# Designing a minibinder against a Pinibacter DUF4783 protein

The target is a DUF4783 domain-containing protein from Pinibacter.

Target sequence: MKLSIIGLLLTVFLVVNRDPKPEVAEMDSIVTALKYGDAGMLSRFFDSRIDIELPDKSDNFSRVQAQMILKDFFTNNVVQDFEIKHKGEKSGSQYCIGILMTKSGKYRTTLFMKQKGDKQLLQEISFQFTE

Starting binder: DEEEEAKEAIKDAKYFIKELEEFREFEKEAKKNEKKRKKYKIRKKLLLKIMDIFIDELESFLEEAKKNGDDTEDVKELEKLLEELKEEVKKLKE

Computed backbone of the complex, before any changes:
Amino acid sequence: MKLSIIGLLLTVFLVVNRDPKPEVAEMDSIVTALKYGDAGMLSRFFDSRIDIELPDKSDNFSRVQAQMILKDFFTNNVVQDFEIKHKGEKSGSQYCIGILMTKSGKYRTTLFMKQKGDKQLLQEISFQFTE
Amino acid sequence: DEEEEAKEAIKDAKYFIKELEEFREFEKEAKKNEKKRKKYKIRKKLLLKIMDIFIDELESFLEEAKKNGDDTEDVKELEKLLEELKEEVKKLKE
């Protein structure tokens, strides 16, 4: 009786826990956060400080400041989609360049991640208005 | 396929050359304005980090092409664009 239930759970557990490579998972999560304009999801990947470039504000920010700034940006620029244009990787560093499509226009979005220990952390993100 | 990869790399290299040229124009404006100078520093750092990765990927592609005896017009154009990229990055570091 209980043996059949335990056997089924173990099978499902093994299938569900086949994860892709960690560095791919973090970039996929960041791209998803961009597609939904989700500053909270993005903030999970912030380094202790992050460089942010916006059309009207550019500085090095703490995690909390960065989340607030990006939340405000996404509030004023409702995201419709994000399309990857270029990406590359070298020795634990990754970049992605794409187009963020918003109700208020399009932004060329550039981001840079670096491996620190077992984690990929977002160090820089840039939004440049293009149309 | 290798021909499609070369064409994509050429498109990417031309994109980055244009970005580097536009950034040099932005540099001129940044010297005139304190707010633009901070934006300039951030954008420069980001661009240099990306160029380090892209140039390395491009060099690796061209080394493999040379090893295989690939001497297509696209490979030759890519070699030319790589040298242009390196020169633009060098100017940026000055």

All structures and binding effects here are computed predictions, not measurements.

## Candidate 1: K49T

The binder with K49T is predicted to underperform the running best, which is the starting design. Lys49, on the binder's second helix, lies against the target's Phe112 and forms a salt bridge with its Glu124. Threonine keeps the contact with the ring but is short and uncharged, so the lost bridge is the likely cost.

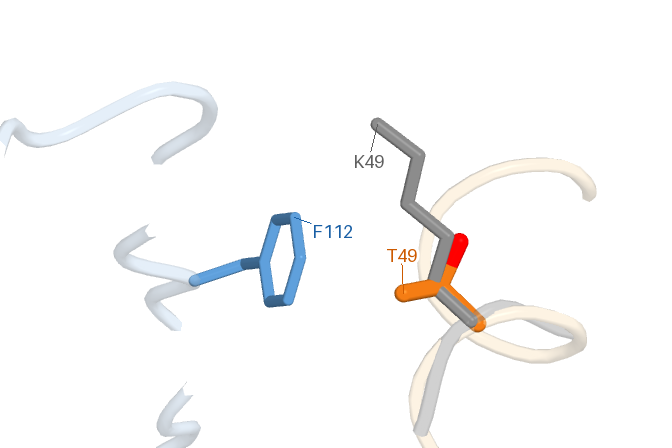
K49T beside target Phe112, with the old binder laid onto the new pose, the old side chain gray, the new one orange and the target blue. These views use one predicted model apiece and draw its polar contacts as dashes; the text follows the consensus of the predictions, so the two can differ.

## Candidate 2: I42S

Evaluated next is I42S, and this binder is predicted to bind more weakly than the running best. Ile42, also on the second helix, rests across the target's Asp51, Ser58 and Asp59. Serine only grazes the surface, and the binder's Lys38 loses its salt bridge to target Asp59. Even on this polar patch, nonpolar bulk appears to seat the helix.

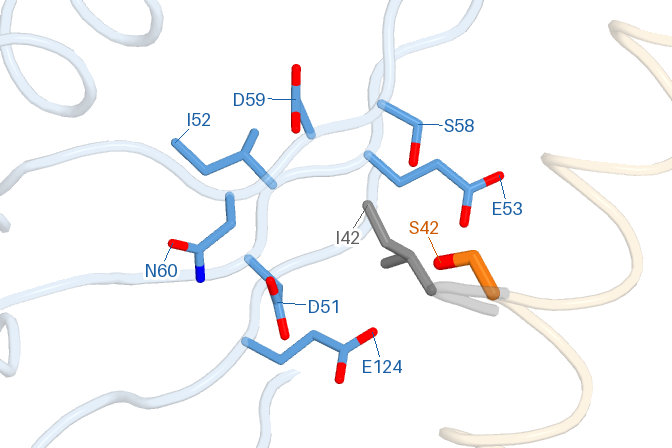
I42S among target Asp51, Glu53, Ser58 and Asp59.

## Candidate 3: I53V

After I53V, the binder is expected to gain affinity over the running best. Ile53, farther along the second helix, covers the target's Gly88, Glu89, Lys90, Ser93 and Tyr95. Valine gives up Gly88 and Ser93 but reaches Phe112, while the binder's Lys49 gains a hydrogen bond to target Gln123. A smaller, still hydrophobic side chain may let the helix settle better against the target's strands. I53V is carried forward.

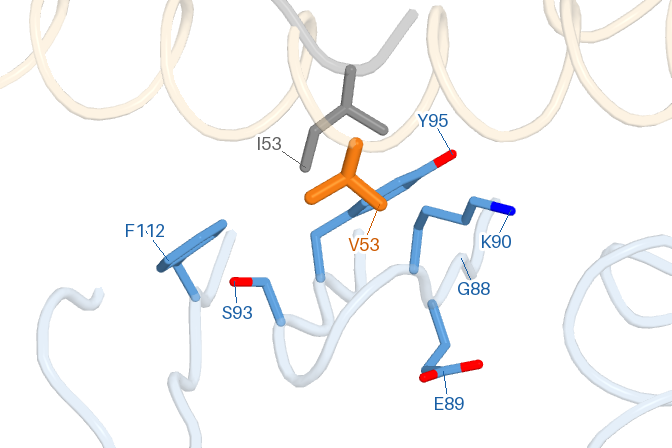
I53V with target Glu89, Lys90, Tyr95 and Phe112.

## Candidate 4: Y15E, K49F, F54Y

Once Y15E, K49F and F54Y are introduced, the modelled interaction weakens sharply. On the binder's first helix, Glu15 trades tyrosine's packing against target His86 and Ile97 for a salt bridge to target Lys85. Phe49 spreads over the target's Lys90, Ser93, Tyr95 and Phe112 but cannot keep lysine's bonds to Gln123 and Glu124. Tyr54 loses phenylalanine's light touch on target Tyr95. The binder shifts position, and no single change can be blamed.

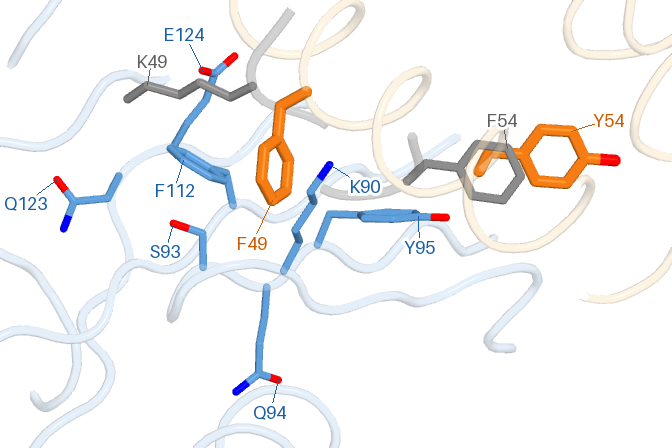
K49F and F54Y near target Lys90, Tyr95, Phe112 and Glu124.

## Candidate 5: K38V, I50M, F61M

Our model suggests that K38V, I50M and F61M together hinder recognition of the target. All lie on the second helix. Val38 still meets target Ser58 but forfeits lysine's salt bridge to Asp59. Met50 extends isoleucine's contact with target Tyr95 to Ile97 and Thr110, and position 61 stays clear of the target. The added packing may not repay the lost charge pair.

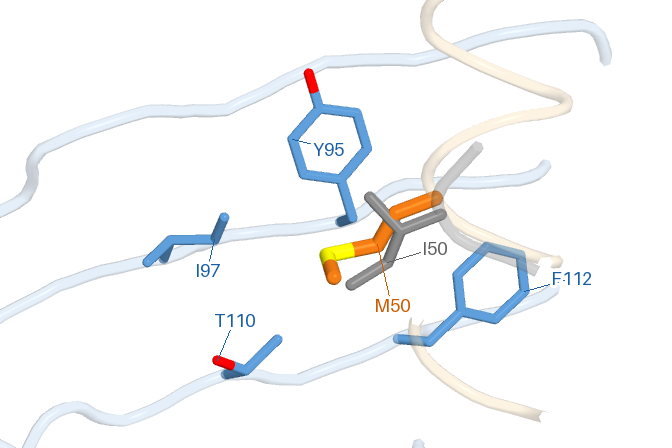
I50M with target Tyr95, Ile97, Thr110 and Phe112.

## Candidate 6: E19Y, K38S, L46H

The binder is changed by E19Y, K38S and L46H. What follows for predicted binding is severe impairment, and the model cannot place the binder reliably. In the running best, Glu19 on the first helix pairs with target Arg108, Lys38 pairs with target Asp59, and Leu46 sits against target Thr110 and Glu124. Removing these charges while making a hydrophobic contact polar plausibly undermines both helices at once.

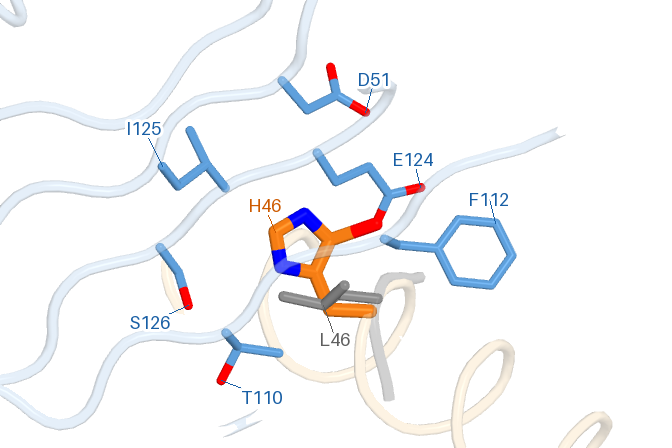
L46H near target Thr110, Phe112 and Glu124.

## Candidate 7: Y15F, R43N, F61A

The binder with Y15F, R43N and F61A is predicted to fall far short of the running best. Phe15 stays against target His86 but leaves Ile97. Arg43, on the second helix, lay against the target's acidic Glu53, whereas neutral Asn43 forms hydrogen bonds with Glu53 and Gln128. Position 61 remains off the interface, though shrinking it could disturb the binder's own fold. The binding position shifts, but the contacts alone do not explain so large a loss.

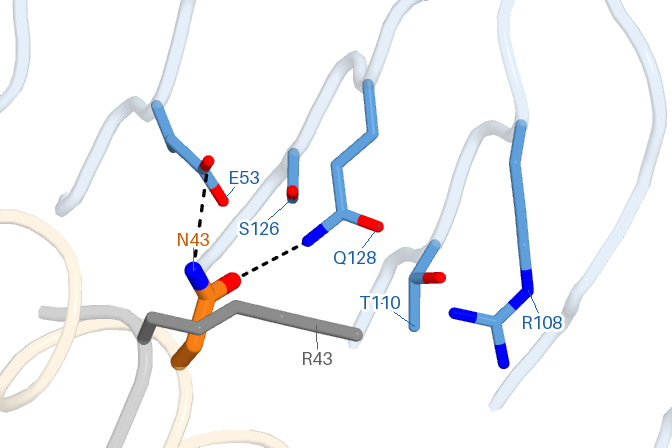
R43N near target Glu53, Arg108 and Gln128.

## Candidate 8: F16Y, E19D, K45H

With F16Y, E19D and K45H evaluated together, this binder is expected to bind far more weakly than the running best. Tyr16, on the first helix, keeps phenylalanine's packing against target Tyr95 and Ile97 and adds a hydrogen bond to Tyr95. Asp19 retains the bridge to target Arg108. On the second helix, His45 loses lysine's bridge to target Asp51 and only brushes Glu124. That is the most visible loss, although the other changes may contribute.

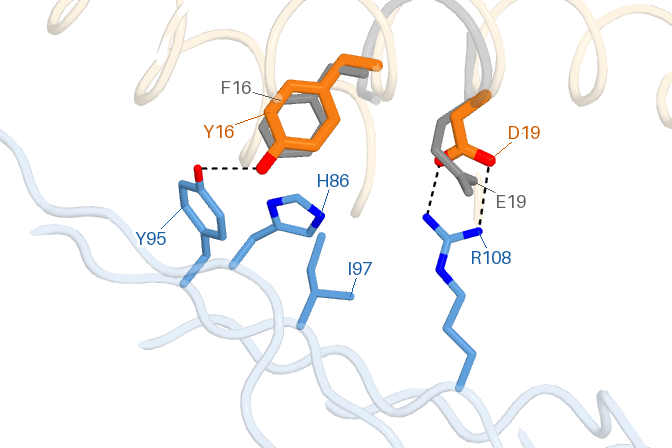
F16Y and E19D with target Tyr95, Ile97 and Arg108.

## Candidate 9: Y15N, K38R, F54L

After Y15N, K38R and F54L, the binder shows a large predicted loss in affinity, with no trustworthy binding arrangement. Asn15 removes the ring that covered target His86 and Ile97. Arg38 preserves the charge that paired with target Asp59, and Leu54 replaces a ring at the edge of target Tyr95. Losing the ring at position 15 is a plausible cause, but it is not tested alone.

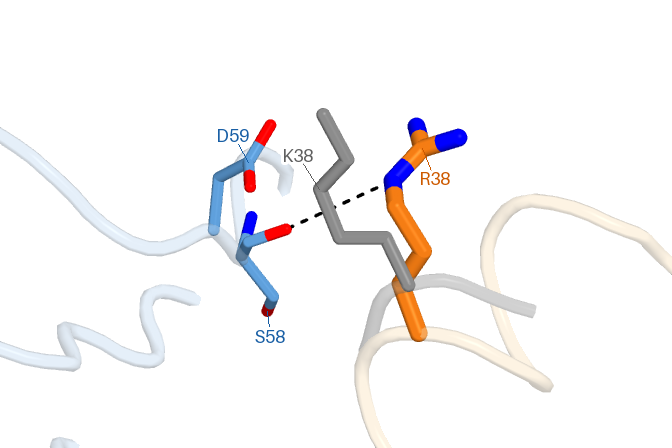
K38R beside target Ser58 and Asp59.

## Candidate 10: F16L

Once F16L is introduced, the computed interaction weakens. Phe16 lies firmly against the target's Tyr95 and Ile97, while leucine only skims them. The binder's Leu46 also loses contact with target Glu124. Since leucine is hydrophobic too, this patch seems to need the reach and flat face of the ring.

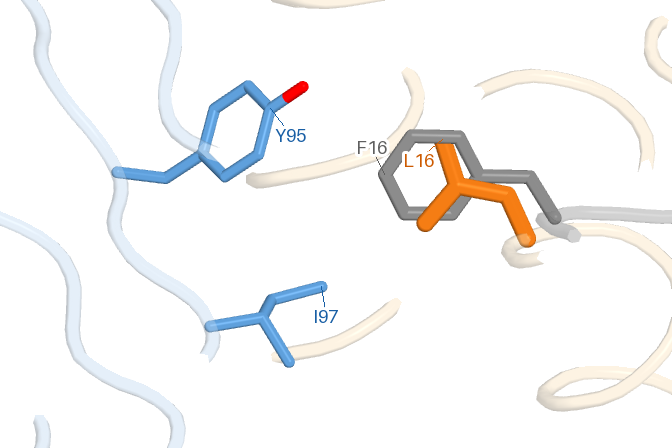
F16L with target Tyr95 and Ile97.

## Candidate 11: A9P, I42V, V53N

Our model suggests that A9P, I42V and V53N greatly hinder recognition, and it finds no dependable placement for the binder. Ala9 only grazed target Ile6, but proline there may disrupt the first helix. Val42 shortens the side chain spanning target Asp51, Ser58 and Asp59. Asn53 puts a polar amide where valine met target Tyr95 and Phe112. Any of these could contribute.

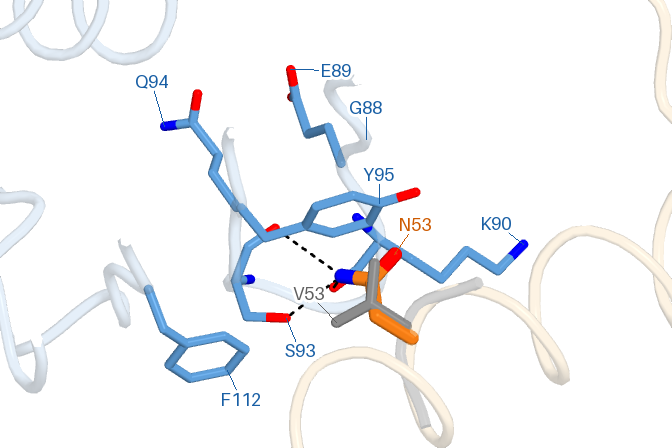
V53N near target Glu89, Lys90, Tyr95 and Phe112.

## Candidate 12: Y15F, E22R, I50V

The binder is changed by Y15F, E22R and I50V, and what follows is a predicted enhancement of binding. Phe15 keeps tyrosine's contacts with target His86 and Ile97, and Val50 keeps isoleucine's with target Tyr95. Position 22, on the first helix and previously clear of the target, now brings a positive charge near target Arg108, which would ordinarily repel. The binder's Asp12 regains packing against target His86, but its Lys39 loses a bridge to target Glu53. The contacts do not explain the gain. All three changes are carried forward.

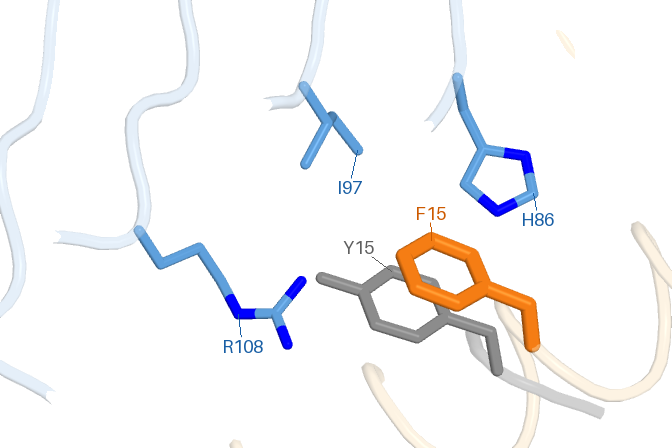
Y15F with target His86, Ile97 and Arg108.

## Candidate 13: K11D, D12T, E57M

The binder with K11D, D12T and E57M is predicted to outbind the running best. Position 11, on the first helix, makes no lasting target contact either way, and Thr12 preserves aspartate's hydrogen bond and packing with target His86. On the second helix, Met57 gives up glutamate's hydrogen bond to the backbone of target Glu89, but lies against Gly88, Glu89 and the loop residue Ile5. Broader nonpolar contact could account for the gain, though no variant isolates it. All three changes are kept.

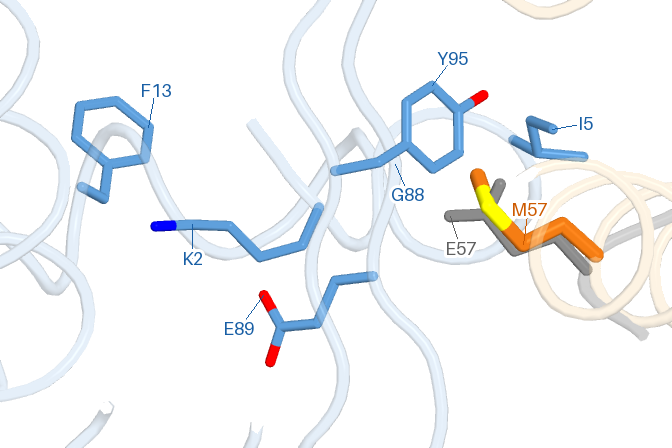
E57M with target Ile5, Gly88 and Glu89.

## Candidate 14: I10V, F16L, K35F

Evaluated with I10V, F16L and K35F, this binder is predicted to bind more weakly than the running best. Position 10 stays away from the target. Phe35, in a binder loop, makes contacts that lysine lacked, with the target's Asp56 and Lys57. Leu16, however, leaves target Tyr95 and scarcely reaches Ile97. The result agrees with F16L alone, suggesting that the new loop contact does not compensate.

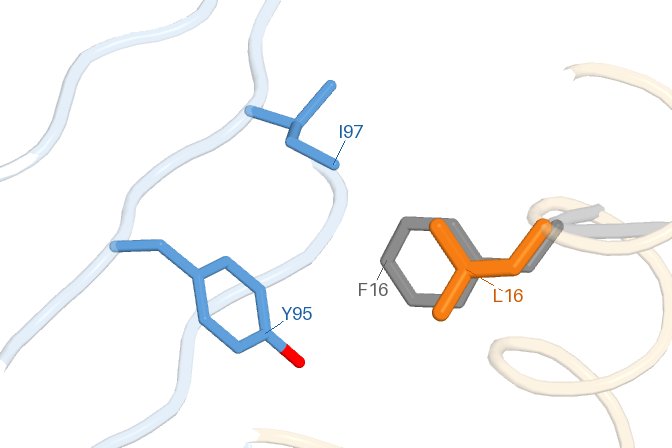
F16L beside target Tyr95 and Ile97.

## Candidate 15: D1V, L46T, V53Q

After D1V, L46T and V53Q, the binder is expected to lose much of its affinity, and its position on the target becomes uncertain. Asp1, at the tip of the chain, had no stable target contact. Thr46 shortens the leucine that met target Thr110 and Glu124, while Gln53 is longer and more polar than the valine beside target Tyr95 and Phe112. Making both packing positions more polar is the likeliest explanation.

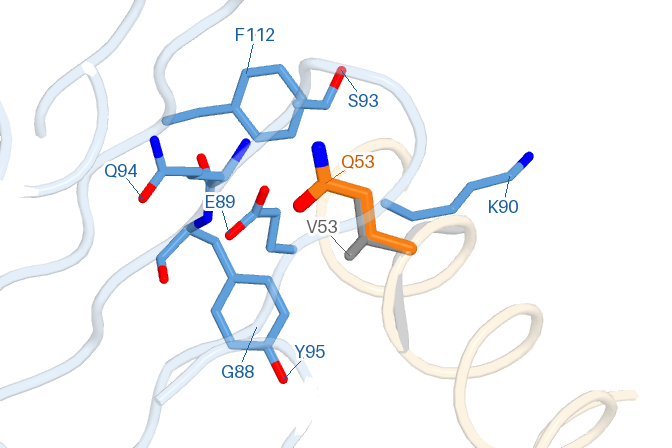
V53Q, laid onto the earlier design's pose, near target Glu89, Tyr95 and Phe112.

## Candidate 16: F16L, K49A, S60H

Once F16L, K49A and S60H are introduced, the predicted interaction weakens drastically, leaving no reliable model of the complex. Leu16 again removes the ring facing target Tyr95 and Ile97. Ala49 cannot supply lysine's bonds to target Gln123 and Glu124. Ser60, on the second helix, was outside the interface. Positions 16 and 49 have each proved sensitive alone, so their losses may compound here.

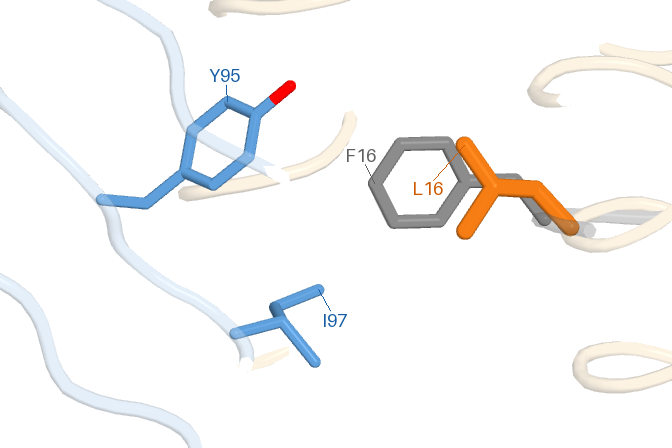
F16L, laid onto the earlier design's pose, with target Tyr95 and Ile97.

## Candidate 17: R24I

Our model suggests that R24I has little effect on recognition of the target. Neither arginine nor isoleucine at this first-helix position makes lasting contact with it, which probably explains the tolerance. The change is not kept.

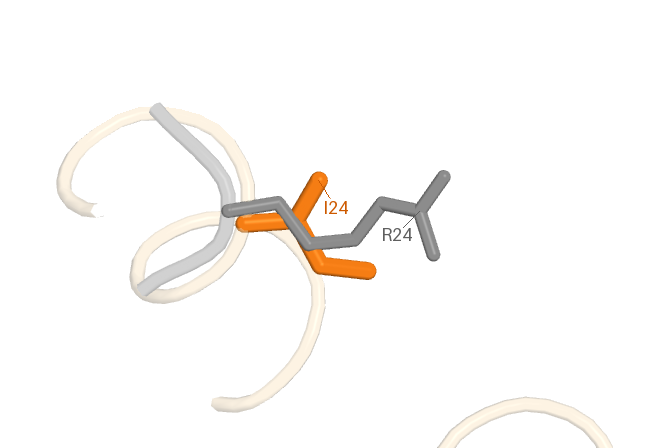
R24I, with no target residue close enough to be drawn.

## What the predictions favor

The overall best is candidate 13, carrying K11D, D12T, Y15F, E22R, I50V, I53V and E57M. It has a confidently modelled interface and is predicted to bind far better than the starting design.

Final binder: DEEEEAKEAIDTAKFFIKELERFREFEKEAKKNEKKRKKYKIRKKLLLKVMDVFIDMLESFLEEAKKNGDDTEDVKELEKLLEELKEEVKKLKE

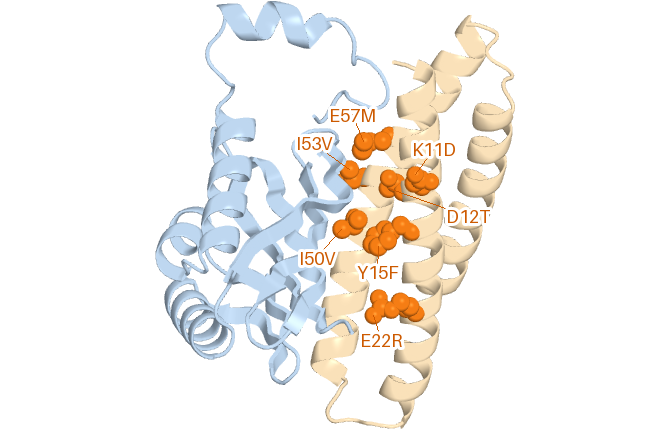
The final complex, with the target pale blue, the binder pale orange and side chains that differ from the start as orange spheres.

The predictions favor two helices laying nonpolar side chains across the target's strands. On the first, aromatic rings at binder positions 15 and 16 cover the target's His86, Tyr95 and Ile97, and Thr12 hydrogen-bonds to His86. On the second, Ile42 and Leu46 supply aliphatic bulk, while compact valines at 50 and 53 meet target Tyr95. Met57 extends the contact to target Ile5, although its benefit appears only alongside other changes.

Complementary charges flank this packing. The binder's Glu19 pairs with target Arg108, and its Lys38, Arg43, Lys45 and Lys49 engage the target's acidic Asp59, Glu53, Asp51 and Glu124.

The clearest things to avoid, each tested alone, are leucine at binder position 16, serine at 42 and threonine at 49. Combined changes also argue, less directly, against small polar or charged replacements for the ring at 15, polar residues at 46 and 53, and removing the positive charges at 38, 43 and 45. New contacts are not enough in themselves: several candidates that gain them while giving up an existing salt bridge or ring contact are predicted to bind more weakly.